Scientist: The target is the C-type lysozyme inhibitor domain-containing protein from Comamonadaceae.
Target sequence: MKALAAAALALACTAGAVTTAHAALRQVQLVCDAVYMPARTSWNRVVDIGYDDKRVRSVSIDGVPVYTFAIAQTVIMTALDNERIQIDTASQTWTSDFRGQATGQGRCERATP
Starting nanobody sequence: QVQLVESGGGSVQAGGSLRLSCAASGKISSIYSMGWFRQAPGKEREGVAALRLSTGNTYYADSVKGRFTVSLDNAKNTVYLQMNSLKPEDTALYYCAAQSSKHGVPFGAYAPEYWGQGTQVTVSA

Backbone model:
């Protein structure tokens, strides 16, 4: 019986048609110059955002993936190492807090990798 | 108690490079972050670069991004600051610093607990 040859051709055609069913994934990087109070230390914070036409798919802070994040309009809200972080992608600002012990604040710029 | 000893400072012309070293000794098992601060004449001390020891994550001041690299040699308990494309405004006394806090970004919530003696970097035009 040669029905397997016909099934194999159907699978090959299906495999060849796979690629465009997914929304195109895009990347943007923001570099934020965050000033921390009360210590007055300033660090660049690097935010990598993966997204498509439907939603944000991934967020990384300083190269570390954060798997728990929330989106409210243009604001990404997440946490890393006890820092609560908000990045407003429309105003391009960083704000963060360490459970009331310190705050971080700064402006962000889009970076080309 | 933790001791920090810097070395590698000196004079260089603009565009040059230097590498600073900070060797840590003592009860270093409690240290979670190490980094570099600098103080130029007439300016406040500022953070330059830092490293979270547990993750290897690095942090840089905007003024040095792309030019300076902080790194760690775990076997020697030594943190390095590679300084490339040096400018006259990088002239300062450079300090190694450390802290035991494991929360947040290095030196963001808590000041450094330990300081080195400082090493002078002078960049001439």

Colleague: Every structure and outcome we discuss is computed by a structural model, so treat the effects as likely but not experimentally verified.

Scientist: Numbering runs straight along each chain. Take Y59D/H103D on the starting design, one edit in CDR2 and one in CDR3. Does it make the binder–target association less stable?

Colleague: Yes, the association is predicted to become much less stable. In the parent, the binder's Tyr59 packs against the target's Trp43 and Arg45, and its His103 hydrogen-bonds to the target's Asn82. With both aspartates in place, the model finds no docked arrangement it can trust, so there are no new contacts to read. A small charged side chain is probably a poor stand-in for an aromatic ring against Trp43, but the two edits can't be separated. The parent stays as it was.

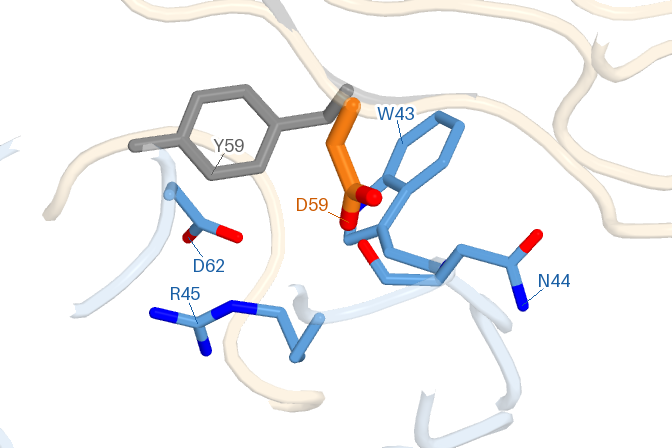
Close-up of Y59D laid onto the earlier design's pose, with the old side chain gray, the new one orange, and the target's Trp43, Asn44, Arg45 and Asp62 blue. Each close-up shows one of several predicted models, with close polar atoms joined by dashes; the text goes by what most predictions agree on, which may be fewer bonds.

Scientist: Next is V105A/F107Y/Y110R, all in CDR3. Might this mutant be expected to bind the target more poorly?

Colleague: Yes, much poorer binding is expected. The parent's Val105 packs on the target's Tyr36, Trp43 and Phe98. Phe107 hydrogen-bonds to Thr41 through its backbone, and Tyr110 hydrogen-bonds to Gln101. The mutant gives no dependable pose, so the fate of each contact is unknown. One plausible factor is that alanine is smaller than valine and offers those aromatic residues less to pack on. The parent is unchanged.

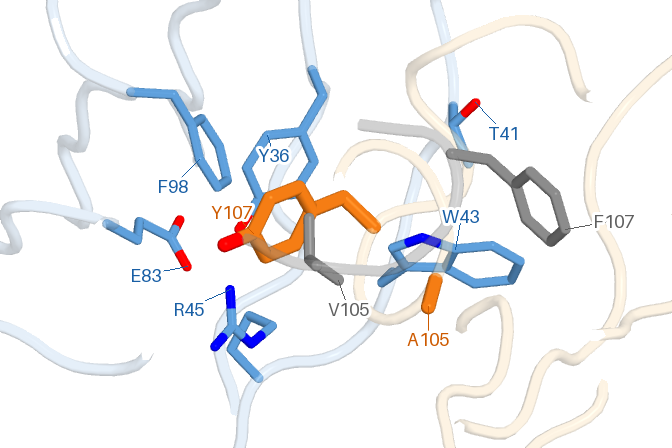
Close-up of V105A and F107Y laid onto the earlier design's pose, with the target's Tyr36, Thr41, Trp43, Arg45, Glu83 and Phe98.

Scientist: Suppose someone swapped in N57L/H103G/F107L, which touches CDR2 once and CDR3 twice. Would that be an upgrade for binding?

Colleague: No, it's predicted to be a large downgrade. Asn57 sits at the edge, just grazing the target's Val64. His103 matters more on paper, because it hydrogen-bonds to Asn82, and glycine has no side chain to do that. That may be part of the loss. Phe107's bond to Thr41 comes from its backbone, so the contacts don't show what leucine does there. The model can't place this mutant reliably, and the parent carries on.

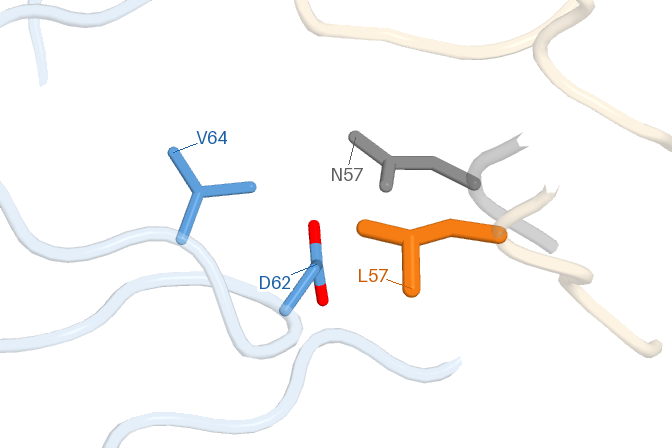
Close-up of N57L, with the target's Asp62 and Val64.

Scientist: What about H103W/G108L, both in CDR3? Is it predicted to be the better binder here?

Colleague: No, it's predicted to be much worse. The parent has His103 bonded to the target's Asn82, while Gly108 lightly contacts Tyr36, Met37, Ala39 and Ala102. Once tryptophan and leucine go in, the model no longer settles on a binding mode. Both edits add bulk, and leucine does so where glycine had no side chain at all, so crowding is a reasonable guess. The parent is kept.

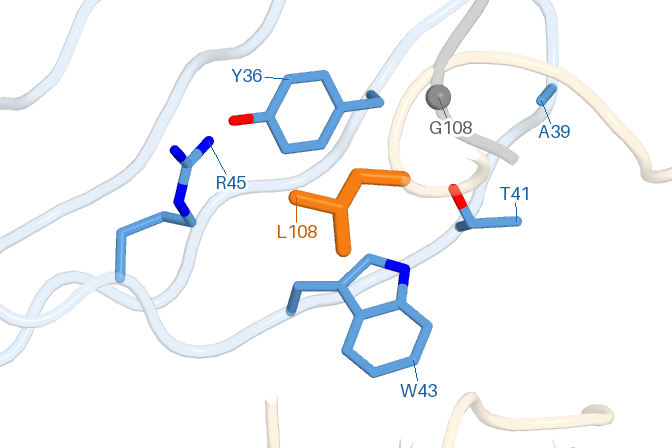
Close-up of G108L, with the target's Tyr36, Ala39, Thr41, Trp43 and Arg45.

Scientist: The same two positions again, now as H103Y/G108I. Does this make the association less stable?

Colleague: Yes, much less stable, according to the prediction. The contacts at stake are the same: His103 with the target's Asn82, and Gly108 close to Tyr36 and Ala39. Again no pose is good enough to interpret. Tyrosine can still form hydrogen bonds, so lost polarity at 103 isn't an obvious explanation. The added bulk at 108 is again a suspect, though not an isolated one. The parent remains the starting design.

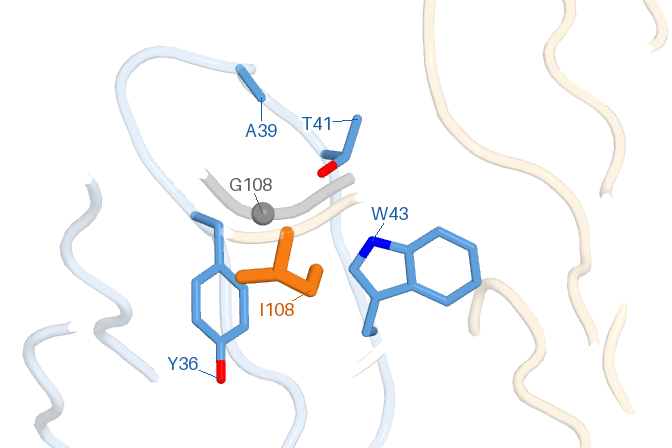
Close-up of G108I, with the target's Tyr36, Ala39, Thr41 and Trp43.

Scientist: Now H103E/Y110H, still in CDR3. Might it be expected to bind more poorly?

Colleague: No; it should bind better, by a clear margin in the prediction. Glu103 keeps the hydrogen bond to the target's Asn82 and also packs on Phe98. In exchange, the bond from Tyr110 to Gln101 disappears, leaving His110 with only a light touch on Ala39, and Val105 no longer packs on Phe98. That's a trade rather than a clean gain, so the contacts don't say which edit helps. Both are carried forward, and this mutant becomes the parent.

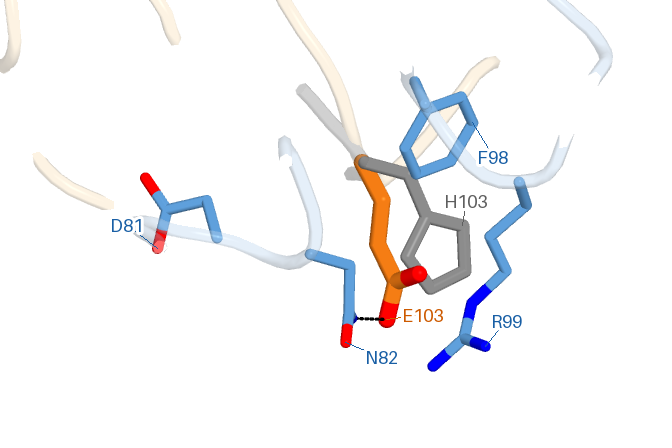
Close-up of H103E, with the target's Asp81, Asn82, Phe98 and Arg99.

Scientist: On that new parent, suppose someone swapped in F107L/G108V/A109W, three neighbors in CDR3. Would that be an upgrade?

Colleague: No, a large downgrade is predicted. In this parent, Phe107 holds Thr41 through its backbone, Gly108 shares a backbone-to-backbone hydrogen bond with the target's Ala39, and Ala109 packs on Gln101. The mutant yields no believable docking. Tryptophan is far larger than alanine, so it may not fit where Ala109 sat, but three edits at once leave the blame shared. The parent stays.

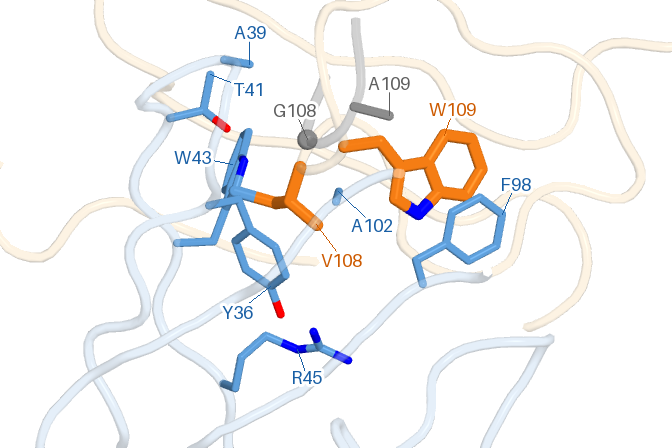
Close-up of A109W and G108V, with the target's Tyr36, Ala39, Thr41, Trp43, Arg45, Phe98 and Ala102.

Scientist: Y59R/G104R puts one arginine in CDR2 and another in CDR3. Is it predicted to be the better binder?

Colleague: No, it's predicted to be much worse, and here there is a pose to examine. Arg59 still packs on the target's Trp43 and gains a salt bridge with the target's Asp62, but it also lies near the target's Arg45, which has the same charge. Arg104 packs on Asp81 and hydrogen-bonds to it through its backbone. The whole pose shifts, and the binder's Tyr60 and Asp62 lose their hydrogen bonds to Asn44. Repulsion from Arg45 may contribute, and the new contacts evidently don't compensate in the model. The parent holds.

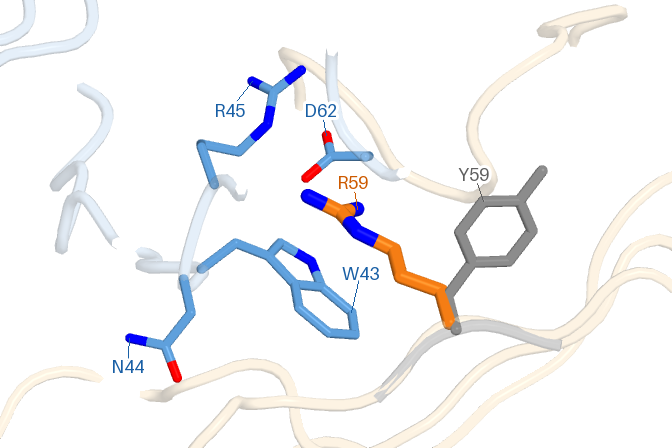
Close-up of Y59R, with the old binder laid onto the new pose and the target's Trp43, Asn44, Arg45 and Asp62.

Scientist: T55I/F107L pairs a CDR2 edit with a CDR3 one. Does it make the association less stable?

Colleague: Yes, the association is predicted to be much less stable. Thr55 only grazes the target's Asp81, and Phe107 makes its backbone bond to Thr41. The model can't find a convincing arrangement for the mutant. Isoleucine is greasy and uncharged, so it probably has little to offer an acidic neighbor, yet the light contact at 55 hardly accounts for so large a drop. The parent is retained.

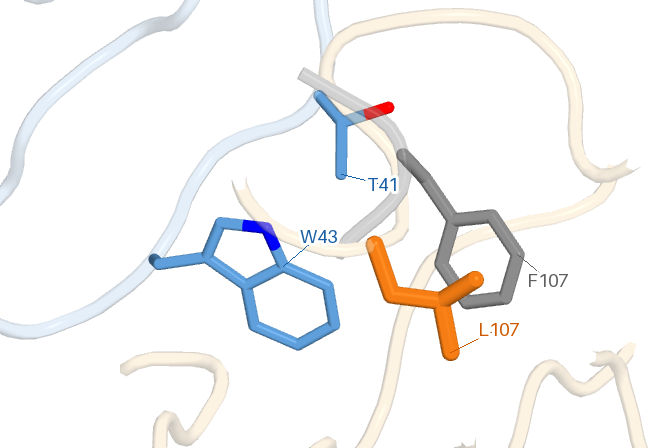
Close-up of F107L, with the target's Thr41 and Trp43.

Scientist: Y59W/E103I keeps an aromatic residue at 59 and changes the glutamate at 103. Might it be expected to bind more poorly?

Colleague: Yes, much poorer binding is expected. Tyr59 packs on the target's Trp43 and Arg45, while Glu103 hydrogen-bonds to Asn82 and packs on Phe98. No usable pose comes back for the mutant. Isoleucine's side chain can't hydrogen-bond to Asn82, which is a likely cost. Tryptophan is aromatic but larger than tyrosine, and whether it could work alone remains open. The parent is the same as before.

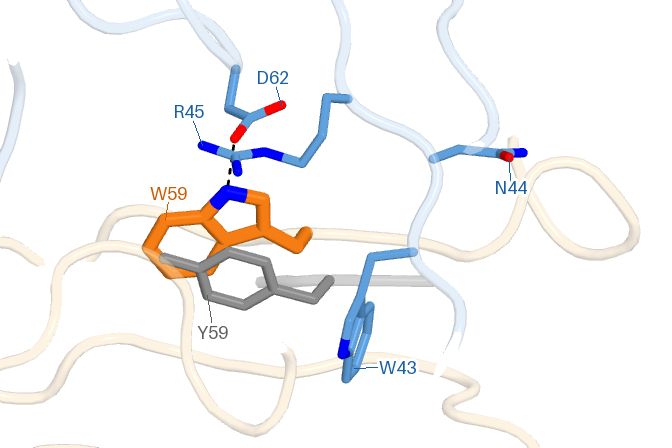
Close-up of Y59W, with the target's Trp43, Asn44, Arg45 and Asp62.

Scientist: Suppose someone swapped in E103H/P106Q/G108P, which returns 103 to histidine and changes two more CDR3 positions. Would that be an upgrade?

Colleague: No, the prediction is a large downgrade. Beyond Glu103's contacts with the target's Asn82 and Phe98, the parent has Pro106 hydrogen-bonding to Trp43 through its backbone and Gly108 paired with Ala39. The model places none of this securely in the mutant. Histidine at 103 was tolerated in the starting design, so it seems an unlikely sole cause. Glutamine is more polar than proline, which may suit the surface of Trp43 less well. The parent stands.

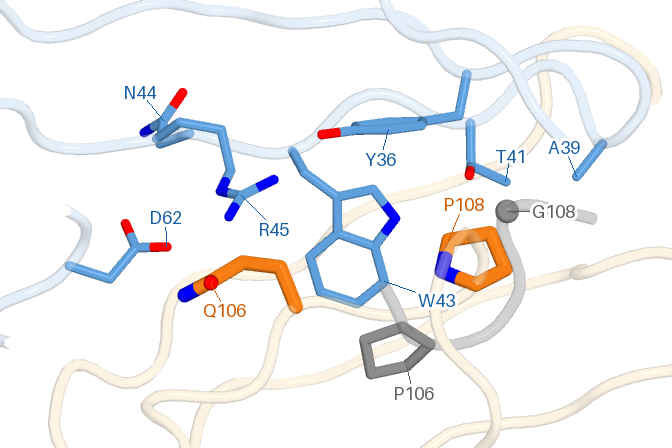
Close-up of G108P and P106Q, with the target's Tyr36, Ala39, Thr41, Trp43, Asn44, Arg45 and Asp62.

Scientist: V105I/F107Q/G108W changes three CDR3 positions. Is it predicted to be the better binder?

Colleague: No, it's predicted to be far worse. Val105 packs on the target's Tyr36 and Trp43 in this parent, Phe107 bonds to Thr41 by its backbone, and Gly108 does the same with Ala39's backbone. The mutant has no pose worth reading. Replacing glycine with tryptophan is about the largest size increase possible, so crowding at 108 is a fair inference, though the other two edits may matter too. The parent is unaltered.

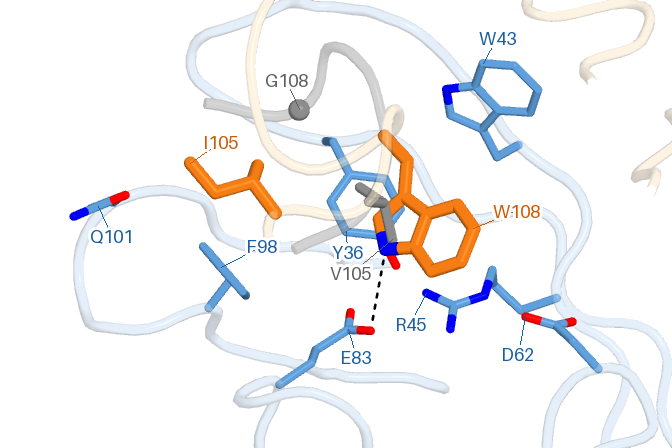
Close-up of G108W and V105I, with the target's Tyr36, Trp43, Arg45, Asp62, Glu83, Phe98 and Gln101.

Scientist: And E103T/F107L/A111V, also all in CDR3? Does it make the association less stable?

Colleague: Yes, much less stable in the prediction. Glu103 reaches the target's Asn82 and Phe98, Phe107 bonds to Thr41 through its backbone, and Ala111 just brushes Ala39. The mutant's placement is too uncertain to compare. Threonine is shorter than glutamate and may not cover both of 103's contacts. What leucine and valine add to the loss isn't shown. The parent continues.

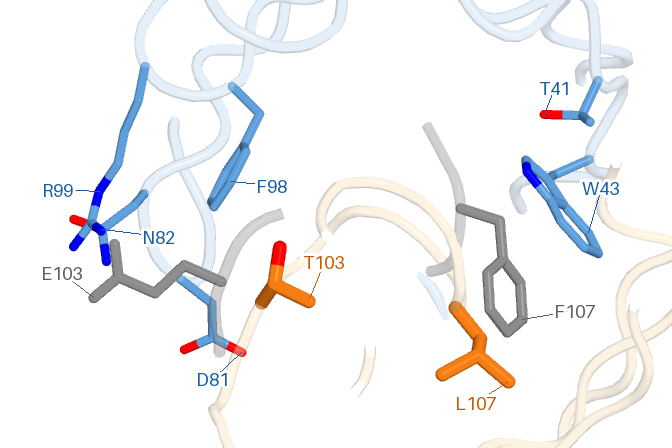
Close-up of E103T and F107L, with the target's Thr41, Trp43, Asp81, Asn82, Phe98 and Arg99.

Scientist: F107W/G108Y puts two large aromatic residues side by side in CDR3. Might it be expected to bind more poorly?

Colleague: Yes, binding is expected to be much poorer. The parent uses the backbone at both positions, Phe107 to the target's Thr41 and Gly108 to Ala39. The model offers no firm pose for the mutant. Backbone bonds don't depend directly on side-chain identity, so the likelier problem is fitting two bigger side chains into the space. The parent is still H103E/Y110H.

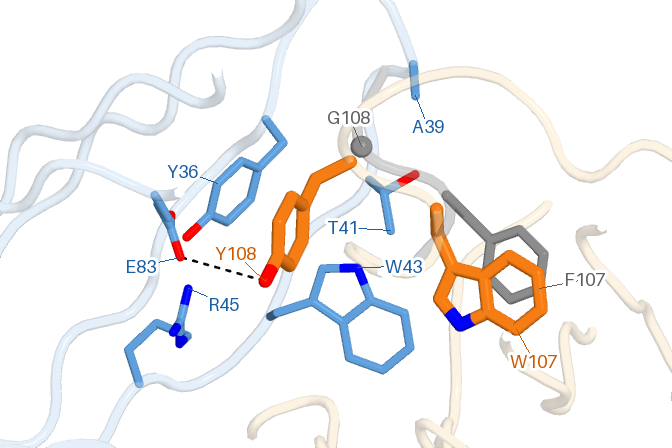
Close-up of G108Y and F107W, with the target's Tyr36, Ala39, Thr41, Trp43, Arg45 and Glu83.

Scientist: Suppose someone swapped in G104W/A109Q, again in CDR3. Would that be an upgrade?

Colleague: No, it's predicted to be a large downgrade. Gly104 lies lightly against the target's Asp81 and Phe98, and Ala109 packs on Gln101. Neither contact can be followed into the mutant, because its docking is unresolved. Both replacements are bigger, tryptophan dramatically so, and that may disturb a close fit. The parent survives.

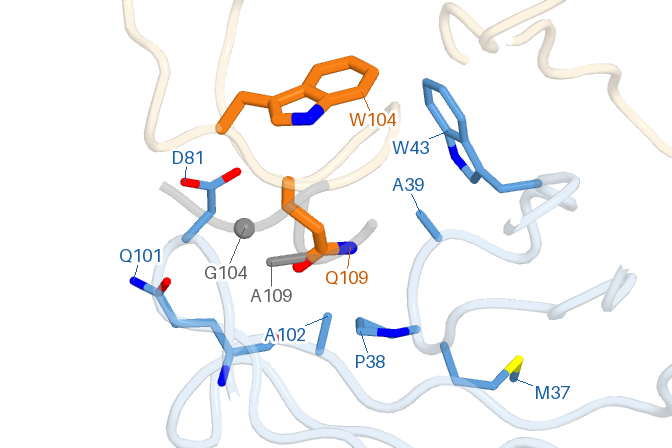
Close-up of A109Q and G104W, with the target's Met37, Pro38, Ala39, Trp43, Asp81, Gln101 and Ala102.

Scientist: Y59M/G104S is gentler in size. Is it predicted to be the better binder?

Colleague: No, much worse is the prediction, although the model does give a pose. Met59 still packs on the target's Trp43 and Arg45. Ser104 packs on Leu80 and Asp81, hydrogen-bonds to Glu83, and bonds to Asn82 through its backbone. The binder's Lys102 even gains a salt bridge with Asp81. But the pose shifts, and the backbone bonds from Phe107 to Thr41 and from Gly108 to Ala39 are lost. Losing those probably costs more than the new contacts return. The parent is kept.

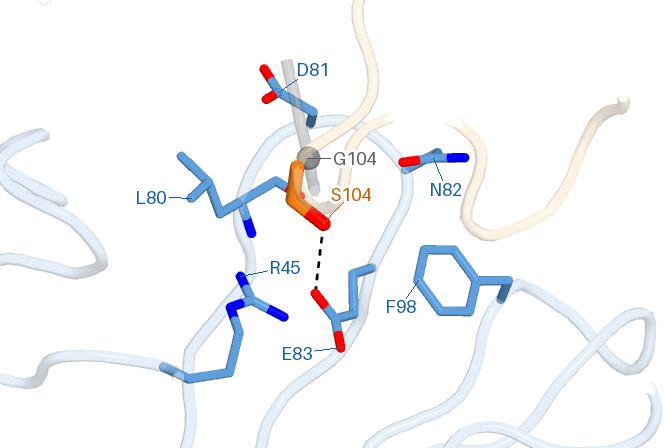
Close-up of G104S, with the old binder laid onto the new pose and the target's Arg45, Leu80, Asp81, Asn82, Glu83 and Phe98.

Scientist: V105L/F107L/G108S is next, in the same CDR3 stretch. Does it make the association less stable?

Colleague: Yes, the association is predicted to become much less stable. Val105's packing on the target's Tyr36 and Trp43 is at stake, along with the backbone bonds at 107 and 108. The mutant's pose can't be relied on. Leucine is as greasy as valine, so lost hydrophobicity doesn't explain position 105, though leucine's larger size might. The contacts don't single out a culprit. The parent is unchanged.

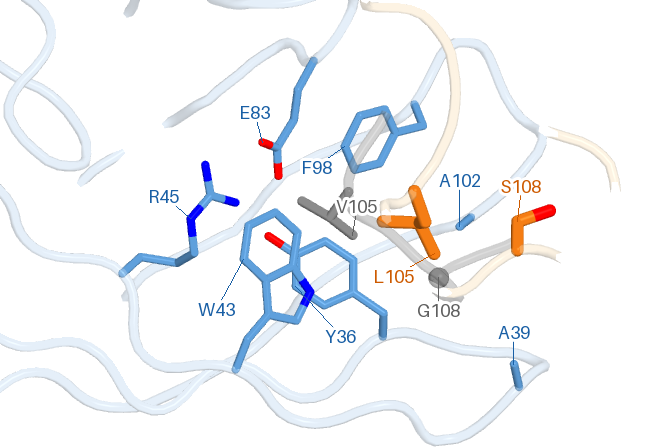
Close-up of V105L and G108S, with the target's Tyr36, Ala39, Trp43, Arg45, Glu83, Phe98 and Ala102.

Scientist: T55K/Y59F/G108P combines two CDR2 edits with one in CDR3. Might it be expected to bind more poorly?

Colleague: No; it should bind better, again by a clear margin. Lys55 forms a salt bridge with the target's Asp81, which Thr55 only grazed. Phe59 keeps the packing on Trp43 and Arg45 without tyrosine's hydroxyl. Pro108 keeps the backbone bond with Ala39 and now packs on Tyr36, Phe98 and Ala102. Glu103's packing on Phe98 and Ala109's on Gln101 are lost, while Val105 regains Phe98. Opposite charges at 55 and added greasy contact at 108 plausibly help, but the three edits weren't separated. All three are carried forward, making this the parent.

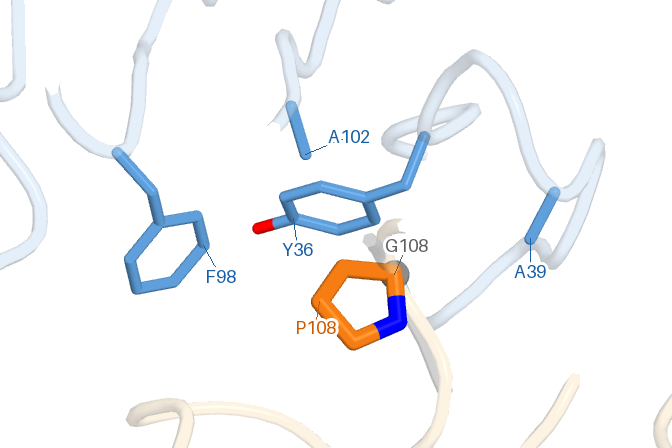
Close-up of G108P, with the target's Tyr36, Ala39, Phe98 and Ala102.

Scientist: On that parent, suppose someone swapped in F59H/F107L. Would that be an upgrade?

Colleague: No, a large downgrade is predicted. Phe59 packs on the target's Trp43 and Arg45, and Phe107 makes its usual backbone bond to Thr41. The mutant has no settled pose. Histidine is more polar than phenylalanine and probably packs less well there, but F107L came along with it. The parent is kept.

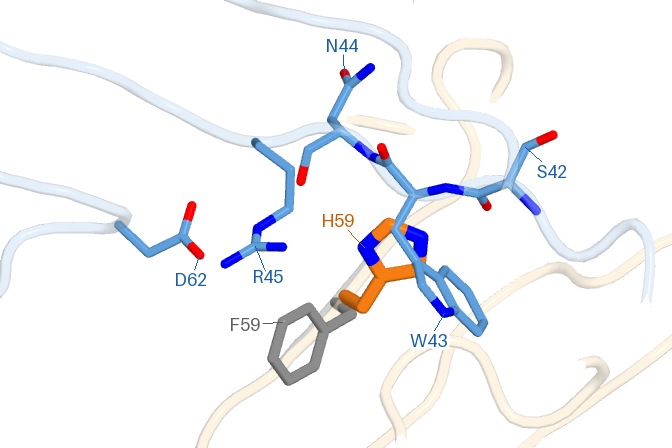
Close-up of F59H laid onto the earlier design's pose, with the target's Ser42, Trp43, Asn44, Arg45 and Asp62.

Scientist: So which design comes out best overall?

Colleague: The one carrying T55K/Y59F/H103E/G108P/Y110H, predicted to bind far better than the starting design.
Final nanobody sequence: QVQLVESGGGSVQAGGSLRLSCAASGKISSIYSMGWFRQAPGKEREGVAALRLSKGNTFYADSVKGRFTVSLDNAKNTVYLQMNSLKPEDTALYYCAAQSSKEGVPFPAHAPEYWGQGTQVTVSA

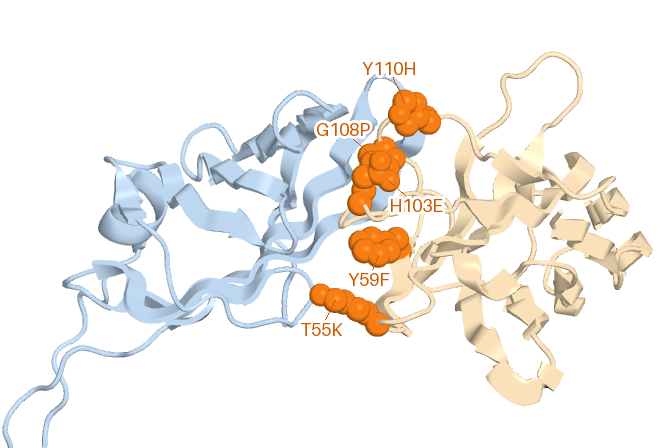
The whole final complex, with the target pale blue, the binder pale orange, and the side chains that differ from the start shown as orange spheres.

Scientist: What does this target want from a binder, then?

Colleague: The predictions favor greasy contacts of the right size over the target's Tyr36, Trp43 and Phe98. Position 59 does best with phenylalanine or tyrosine. Aspartate, arginine, methionine, histidine and tryptophan there all appeared in much weaker mutants, each alongside another edit. Valine is the safe choice at 105, since alanine, isoleucine and leucine all came with large losses.

Scientist: And the charged part?

Colleague: The target's Asp81 favors positive charge. In the final complex, the binder's Arg52 and Lys55 both form salt bridges with it. Glu44 does the reverse job, pairing with the target's Arg40. One weak spot remains: the binder's Asp62 hydrogen-bonds to Asn44 but sits close to the target's Asp33, which has the same charge.

Scientist: What about the tip of CDR3?

Colleague: Protect its backbone bonds: 106 to Trp43, 107 to Thr41 and 108 to Ala39. Keep phenylalanine at 107, because every mutant that changed it fared much worse, though never as a lone edit. At 108, proline is favored in the final combination, despite also appearing in a poor one. Larger residues there, and serine, came only with losses. Glycine at 104 and alanine at 109 also look best left alone.

Scientist: Position 103?

Colleague: Less certain. Glutamate arrived with an improvement, but it isn't among the main contacts of the final complex, so its role is unclear. The same goes for histidine at 110. Testing the edits singly would be the way to find out which ones matter.